# Nanobody mutations at the interface with a BolA-like protein

The starting design was a 122-residue nanobody (VHH) that lay across a helix and the neighbouring strands of its target, a BolA-like protein from Agaricomycetes.

Starting design: QLQLVESGGGLVQPGGSLRLSCAASGFDFDFYFMAWVRQPHGKGLEYIATIDYDGTEKWYSDSVKGRFTISRDNAKNTLYLQMNSLKPEDTAMYYCAKTRFGYSGRYTIDYKGQGTQVTVSS

Target: MPVSLEALDQALRNALPISHLEIVDQSSGCGESYGVLIVSEAFEGKMTLARHRMVNELLKDQIAQMHAFSQKTLTPKQYVAQQAKEAAPQAGVWILTTSH

Predicted complex (target, then binder):
């Protein structure tokens, strides 16, 4: 039975404290390939391999029904840092000082 | 249109160094762990180095640990392998690989490029 995006979203939010979640159906016509970006404080203090194994265990029933599953696992701090890099203009343009 | 194009291979003497590059396109490069694998002539693929999606975590096979360094530049969609203290047994075709974290709890090769030849010989 295919895994719906809503079922995957619910399973993740039921299992982890989620700060941000992105789910993309990456199917090529068969309907069961997903990529997920998971932002959770539950990943703090864990190496990325441990985070990926944790997510695989939490979603084992869903992943067993998928053709392909890809994940990116970040802490909230890592996510904020990533967003700051992507949003920043060319270096030096937006320098803020504490004295302003 | 997923492509991985390796470069920087060549002929080098034992004890020498080479730097391999891999230009990636057609996928969201910084979403995935990347790897270098190699294939000596007439043999199977050997997994040699892996790097996580932002480069903070790296893994090496025992055969290259301490001599090779994997790195990535996500702004340029490029993967690198710095190879130092090269030995004749490092002679192989070297492939850049896009990986996926499999159901088995291990990273597996999802796609690899055409490769670049490294030959270590006197």
């Amino acid at each position: 039975m295919p895994v719906s995006l809503e079922a995957l979203d619910q399973a993740l939010r039921n299992a982890l404290p989620i700060s941000h979640l992105e789910i993309v159906d990456q199917s090529s016509g068969c309907g069961e390939s997903y990529g997920v970006l998971i932002v959770s404080e539950a990943f703090e203090g864990k190496m990325t391999l441990a985070r990926h194994r944790m997510v695989n265990e939490l979603l084992k029933d869903q992943i067993a029904q998928m053709h392909a599953f890809s994940q990116k696992t970040l802490t909230p701090k890592q996510y904020v840092a990533q967003q700051a890099k992507e949003a920043a203009p060319q270096a030096g343009v937006w320098i803020l000082t504490t004295s302003h | 249109q997923l492509q991985l194009v390796e470069s920087g291979g060549g002929l080098v003497q034992p004890g020498g160094s080479l730097r391999l590059s891999c230009a990636a396109s057609g996928f969201d490069f910084d979403f995935y762990f990347m790897a270098w694998v190699r294939q000596p002539h007439g043999k199977g693929l050997e997994y040699i180095a892996t790097i996580d999606y932002d480069g903070t975590e790296k893994w090496y096979s025992d055969s290259v640990k301490g001599r090779f360094t994997i790195s990535r530049d996500n702004a340029k969609n490029t993967l690198y392998l710095q190879m130092n203290s090269l030995k004749p047994e490092d002679t192989a075709m070297y492939y850049c690989a896009k990986t996926r974290f499999g159901y088995s709890g291990r990273y597996t090769i999802d796609y690899k490029g055409q490769g670049t030849q490294v030959t270590v010989s006197s």

All structures were predicted, and each mutation's effect was inferred from computation rather than measured. Numbering runs sequentially along each chain and follows no antibody scheme.

The binder's first recognition loop, CDR1, placed Phe31 on the target's strands and Phe33 on its helix. In CDR2, Tyr53 bridged helix and strand, while Glu57 met the start of the helix. CDR3 laid Phe101 and Tyr107 along the helix, with Tyr103 reaching beyond it.

## 1. Tyr53Phe

Binder Tyr53 rested against target Thr48 and Lys72 and hydrogen-bonded to the backbone and side chain of Thr73. As a result of Tyr53Phe, predicted affinity toward the target fell. The variant could not be placed reliably. Phenylalanine lacks only the hydroxyl, which suggests that this group's hydrogen bonds mattered.

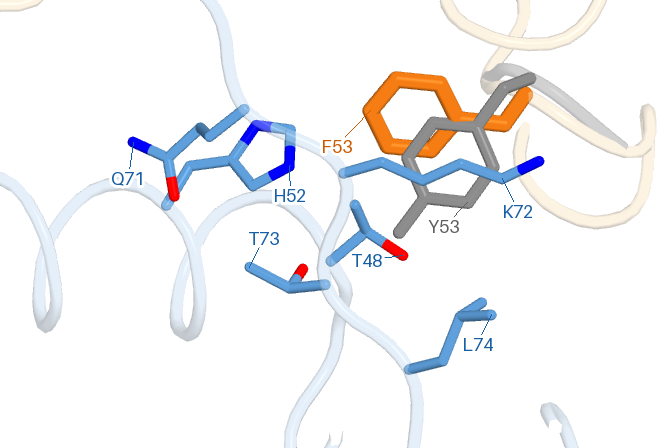
Tyr53Phe is overlaid on the earlier pose near target Thr48, Lys72 and Thr73, with the old side chain gray, the new one orange and target residues blue. Only one of the repeated predictions is pictured each time, with dashes for its possible hydrogen bonds; only those that persist from model to model count as bonds in the text.

## 2. Gly105Leu

Gly105, in the binder's CDR3, hydrogen-bonded through its backbone to target Arg53. With Gly105Leu, the complex was predicted to form less readily. No dependable pose emerged. The loop may need a backbone shape that glycine adopts easily, or may lack room for leucine.

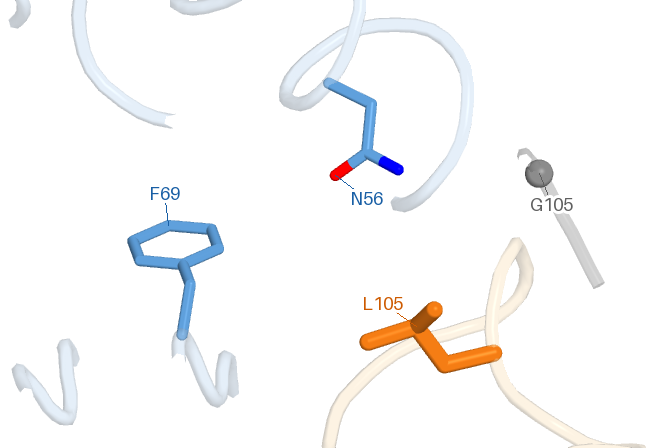
Gly105Leu is overlaid on the earlier pose beside target Asn56 and Phe69.

## 3. Glu57Trp

Binder Glu57 touched target Met47 and Thr48, hydrogen-bonding to the latter's backbone and side chain. There was reason to expect that Glu57Trp weakened binding. Its placement was uncertain. A carboxylate can accept hydrogen bonds from groups exposed at the start of a helix, a role tryptophan probably could not fill.

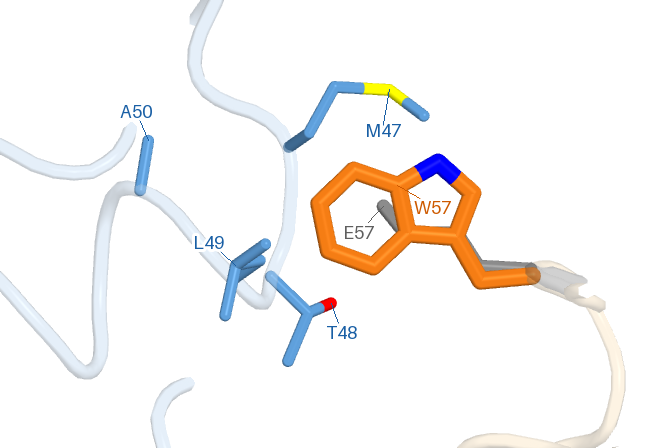
Glu57Trp is superimposed on the earlier pose with target Met47, Thr48 and Leu49.

## 4. Tyr107Thr

Binder Tyr107 lay against Leu49 and His52 on the target helix and hydrogen-bonded to His52. Predicted binding strength for Tyr107Thr seemed lower than for the current lead, still the starting design. The new contacts could not be established. Threonine was probably too short to cover the helix as an aromatic ring did.

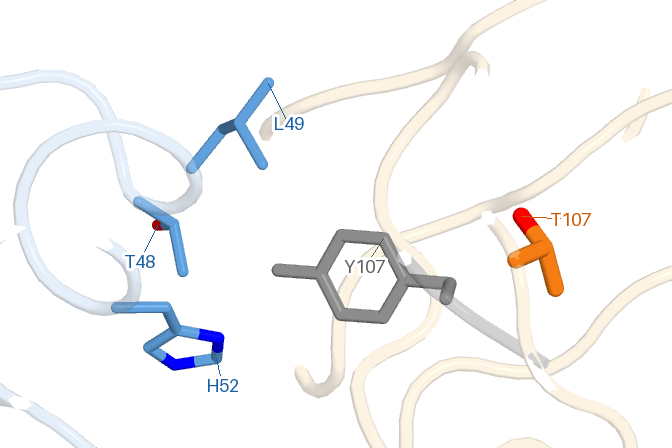
Tyr107Thr is laid onto the earlier pose near target Thr48, Leu49 and His52.

## 5. Glu57Lys

Glu57Lys reversed the charge of the binder residue that met target Met47 and Thr48. The prediction was reduced binding, and no trustworthy arrangement was found. Like tryptophan, lysine cannot accept hydrogen bonds with its side chain, and its charge may also suit the positive end of a helix poorly.

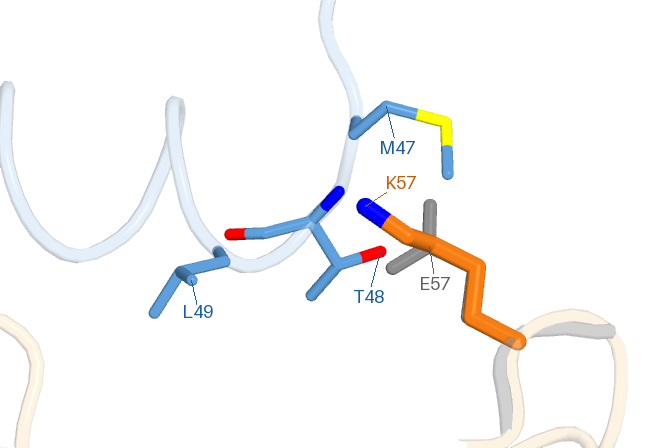
Glu57Lys is overlaid on the earlier pose beside target Met47, Thr48 and Leu49.

## 6. Phe101Gly

Binder Phe101 covered target Leu49, His52, Arg53 and Asn56. Weaker binding was computed for Phe101Gly. The binder's position was left in doubt. Removing the ring presumably gave up packing along the helix and made CDR3 more flexible.

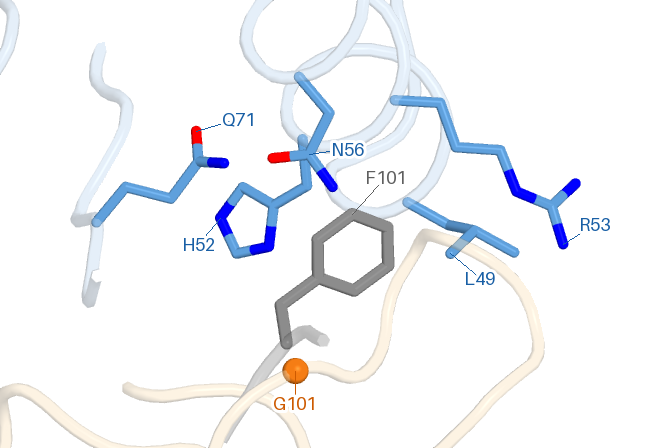
Phe101Gly is superimposed on the earlier pose with target Leu49, His52, Arg53 and Asn56.

## 7. Tyr103Lys

Binder Tyr103 leaned on target Ile63 and Ala64, in a short helical stretch. As a result of Tyr103Lys, predicted affinity rose, and this variant became the current lead.

Lys103 still touched Ile63 and added hydrogen bonds to the backbones of Ile63 and Met66. Elsewhere, binder Tyr53 traded its bond to the side chain of target Thr73 for one to the backbone of Gln71. Lysine's flexible chain and ammonium group likely suited the carbonyls exposed where a helical turn ends.

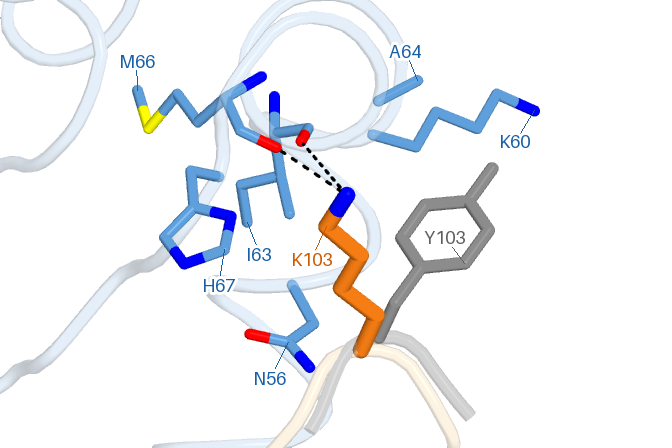
Tyr103Lys is shown with target Ile63, Ala64 and Met66.

## 8. Phe31Asn

Binder Phe31 sat across the target's strands, on Gly35, Val36, Ser70, Gln71 and Lys72. With Phe31Asn, the complex was predicted to form far less readily than with the current lead. No reliable binding mode was obtained. A small polar amide probably could not replace a broad ring lying on the sheet.

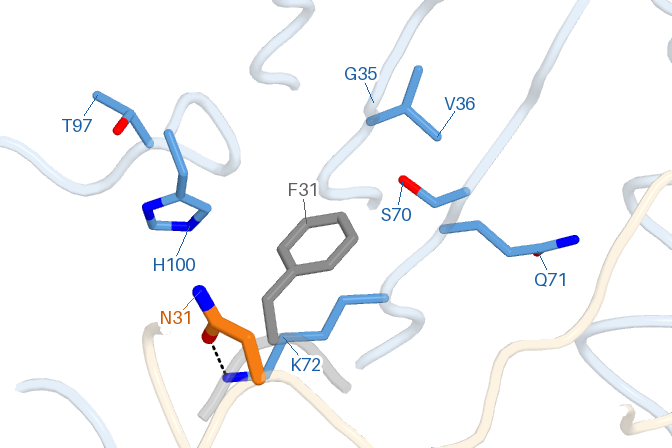
Phe31Asn is shown with target Gly35, Val36, Ser70, Gln71 and Lys72.

## 9. Tyr32His

Tyr32, in the binder's CDR1, only grazed target Gln26 and Ser70. There was reason to expect that Tyr32His made binding weaker. His32 kept no consistent contact with the target. Such faint contacts hardly explain the result, though tyrosine may have helped to shape the loop.

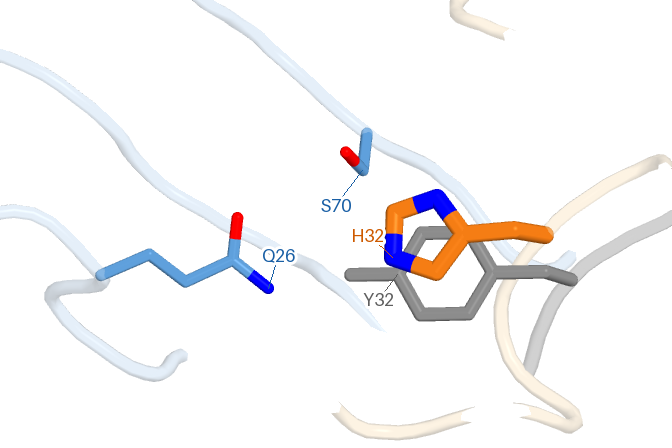
Tyr32His appears beside target Gln26 and Ser70.

## 10. Tyr107Phe

In the current lead, binder Tyr107 touched and hydrogen-bonded to target His52. Modelled binding strength seemed higher for Tyr107Phe, which was carried forward alongside Tyr103Lys.

Phe107 rested on target Leu49 instead. Binder Phe33 and Trp59 also gained contact with Leu49, and binder Asp52 formed a hydrogen bond to target Thr48. Meanwhile, binder Phe101 lost contact with target Asn56, and Lys103 lost its bond to target Met66. Taken with the threonine variant, this suggests that the ring was the useful part, and that dropping the hydroxyl allowed a better hydrophobic cluster around Leu49.

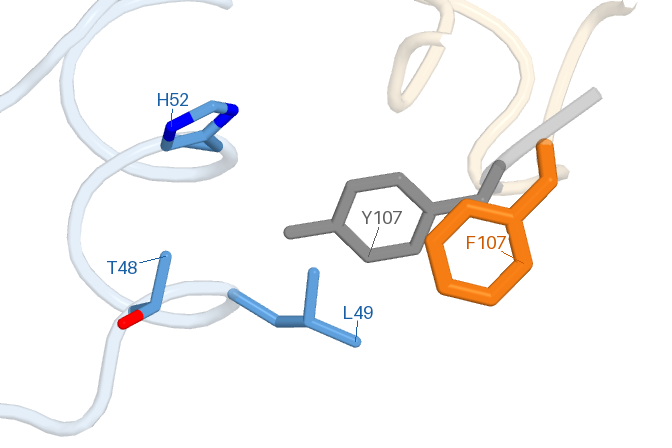
Tyr107Phe is shown with target Thr48, Leu49 and His52.

## 11. Tyr53Asp

Binder Tyr53 now lay among target Thr48, His52 and Lys72, hydrogen-bonding to His52 and Thr73. For Tyr53Asp, the prediction was greatly reduced binding. Its contacts could not be assigned with confidence. Aspartate can form hydrogen bonds, but probably lacked the reach and surface to bridge helix and strand.

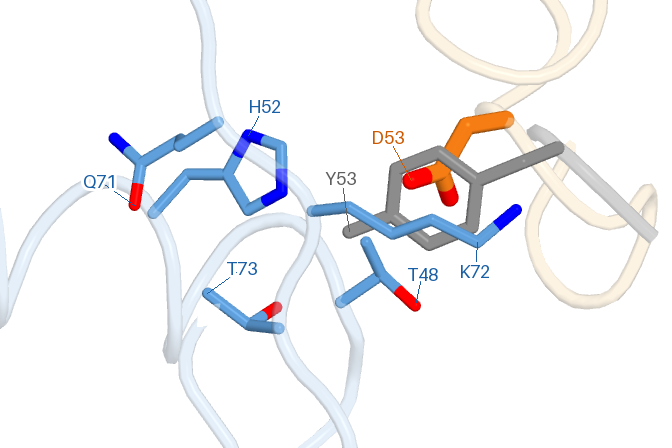
Tyr53Asp appears with target Thr48, His52, Lys72 and Thr73.

## 12. Gly102Ser

Gly102, in the binder's CDR3, made only glancing contact with target Asn56. Much weaker binding was computed for Gly102Ser.

The Ser102 backbone hydrogen-bonded to Asn56, and binder Phe101 regained contact with that residue, while binder Phe33 lost contact with target Leu49. These shifts do not readily explain so large a drop. An added side chain may have strained the loop.

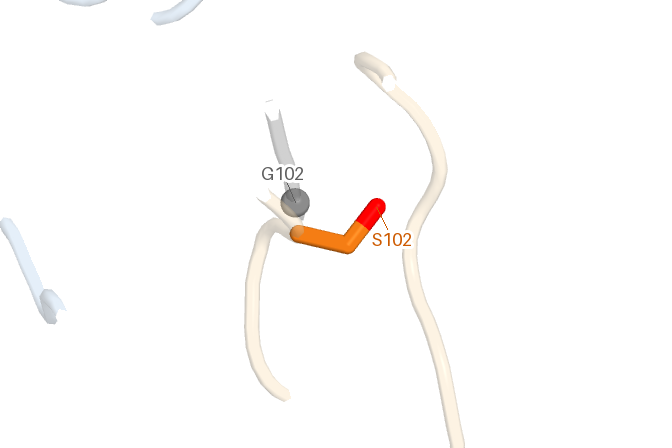
Gly102Ser is shown with no target residue close enough to be drawn.

## 13. Tyr53Ser

Tyr53Ser put a short, hydroxyl-bearing side chain where the binder's ring had met target Thr48, His52, Lys72 and Thr73. As a result, predicted affinity fell sharply. The variant found no convincing position. A hydroxyl alone was apparently not enough without a ring to pack and hold it near the strand.

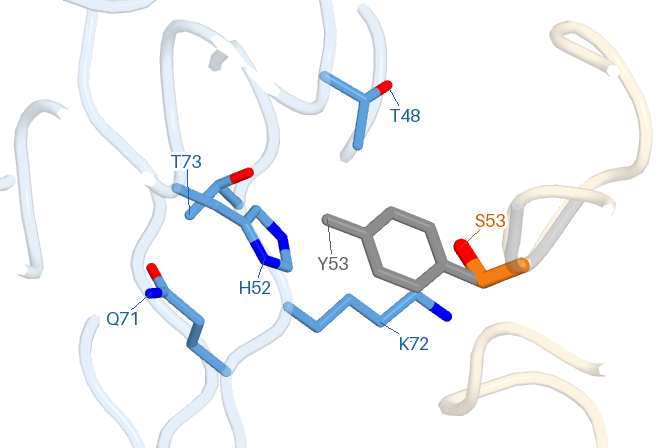
Tyr53Ser is overlaid on the earlier pose near target Thr48, His52, Lys72 and Thr73.

## 14. Phe101Trp

In the current lead, binder Phe101 pressed against target Leu49 and Arg53. With Phe101Trp, the complex was expected to form far less readily. Its geometry remained uncertain. Since glycine also fared poorly, this site seemed to favor a ring of phenylalanine's size, with the larger indole perhaps crowding the helix.

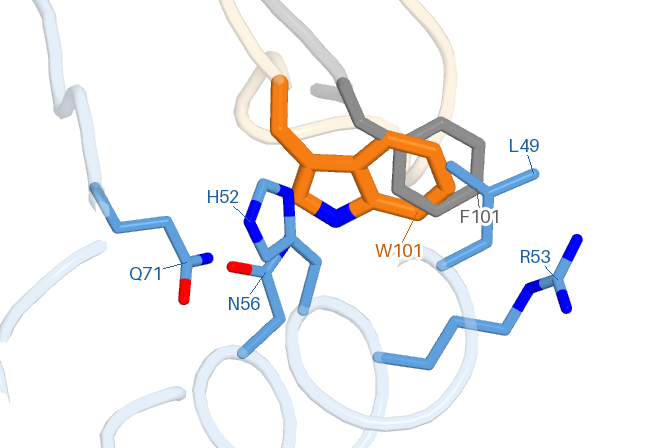
Phe101Trp is shown with target Leu49, His52, Arg53 and Asn56.

## 15. Tyr53Trp

Tyr53Trp enlarged the binder ring that sat among target Thr48, His52 and Lys72 and bonded to His52 and Thr73. There was reason to expect much weaker binding. No credible pose resulted. Together with phenylalanine, aspartate and serine, this pointed to a need for both tyrosine's shape and its hydroxyl.

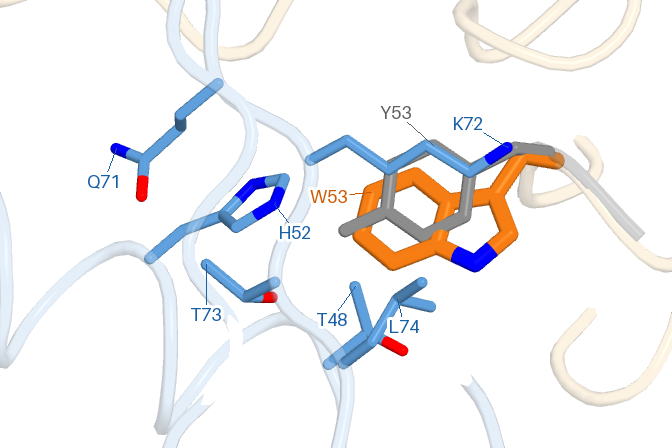
Tyr53Trp appears beside target Thr48, His52, Lys72 and Thr73.

## 16. Arg100Tyr

Arg100, in the binder's CDR3, touched Ala68 and Ser70 on a target strand. Predicted binding strength for Arg100Tyr seemed higher than for the current lead, and the mutation was kept.

Tyr100 lay against target Phe69 and Ser70, and binder Lys103 recovered its hydrogen bond to the backbone of target Met66. A flat, neutral ring may have suited this uncharged stretch better than a flexible, charged arginine.

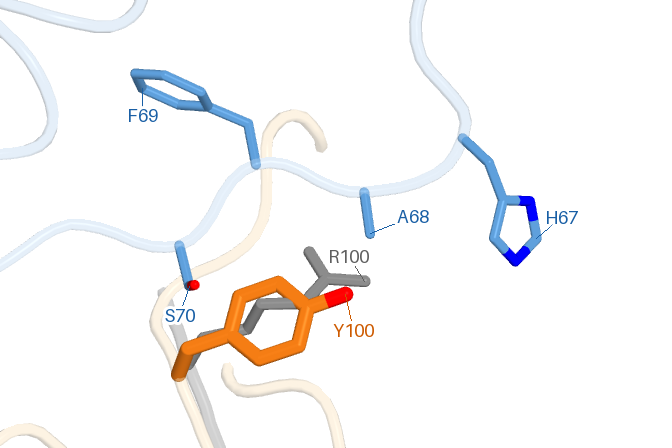
Arg100Tyr is shown with target His67, Ala68, Phe69 and Ser70.

## 17. Asp28Tyr

Asp28, in the binder's CDR1, had no lasting contact with the target. For Asp28Tyr, the prediction was sharply reduced binding. The variant could not be positioned with confidence, and the contacts offer no explanation. Aspartate may have supported the loop shape that presented Phe31.

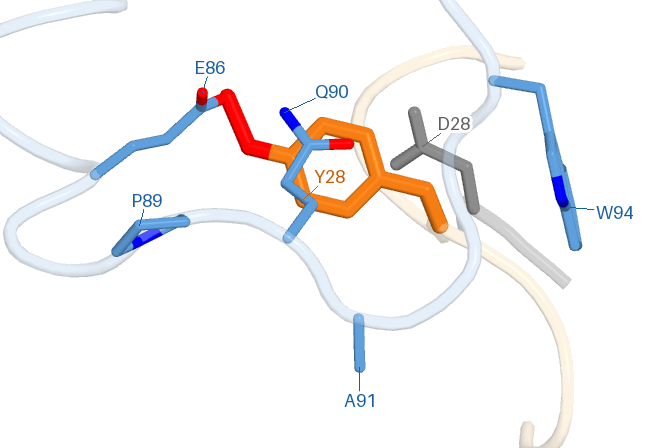
Asp28Tyr appears with target Glu86, Pro89, Gln90 and Trp94.

## The final design and what the target wants

The best design was variant 16, which combined Tyr103Lys, Tyr107Phe and Arg100Tyr. Its predicted binding was far better than that of the starting design, although confidence in the modelled interface was only moderate.

Final design: QLQLVESGGGLVQPGGSLRLSCAASGFDFDFYFMAWVRQPHGKGLEYIATIDYDGTEKWYSDSVKGRFTISRDNAKNTLYLQMNSLKPEDTAMYYCAKTYFGKSGRFTIDYKGQGTQVTVSS

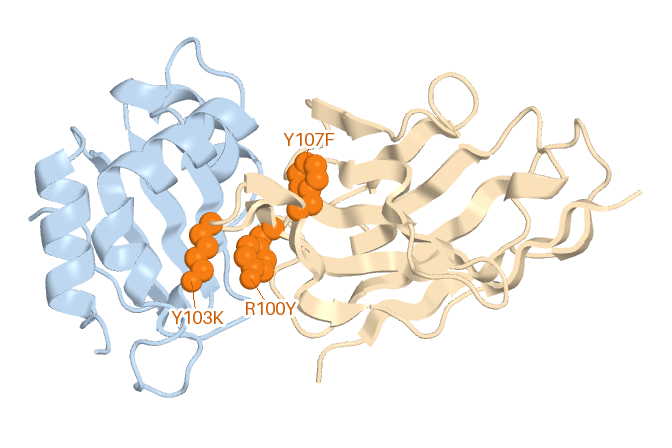
The whole final complex is shown with the target pale blue, the binder pale orange and the side chains that differ from the start as orange spheres.

The predictions favored a binder with aromatic rings on both the target's strands and its helix. On the strands, these were Phe31 and Tyr100. On the helix, Phe101 and Phe107 surrounded target Leu49 together with Phe33 and Trp59, neither of which was varied. Between the two surfaces, binder position 53 favored tyrosine over every replacement tried.

Polar side chains were favored where they could meet exposed target backbone: an acceptor, binder Glu57, at target Thr48, and a donor, binder Lys103, near target Ile63 and Met66.

The predictions argued against removing the rings at binder positions 31, 53, 101 and 107, enlarging those at 53 and 101, or placing a bulky aromatic or positive residue at 57. They also favored keeping Gly102, Gly105, Asp28 and Tyr32, whose replacement lowered predicted binding even though they offered the target little or no side-chain contact at the time.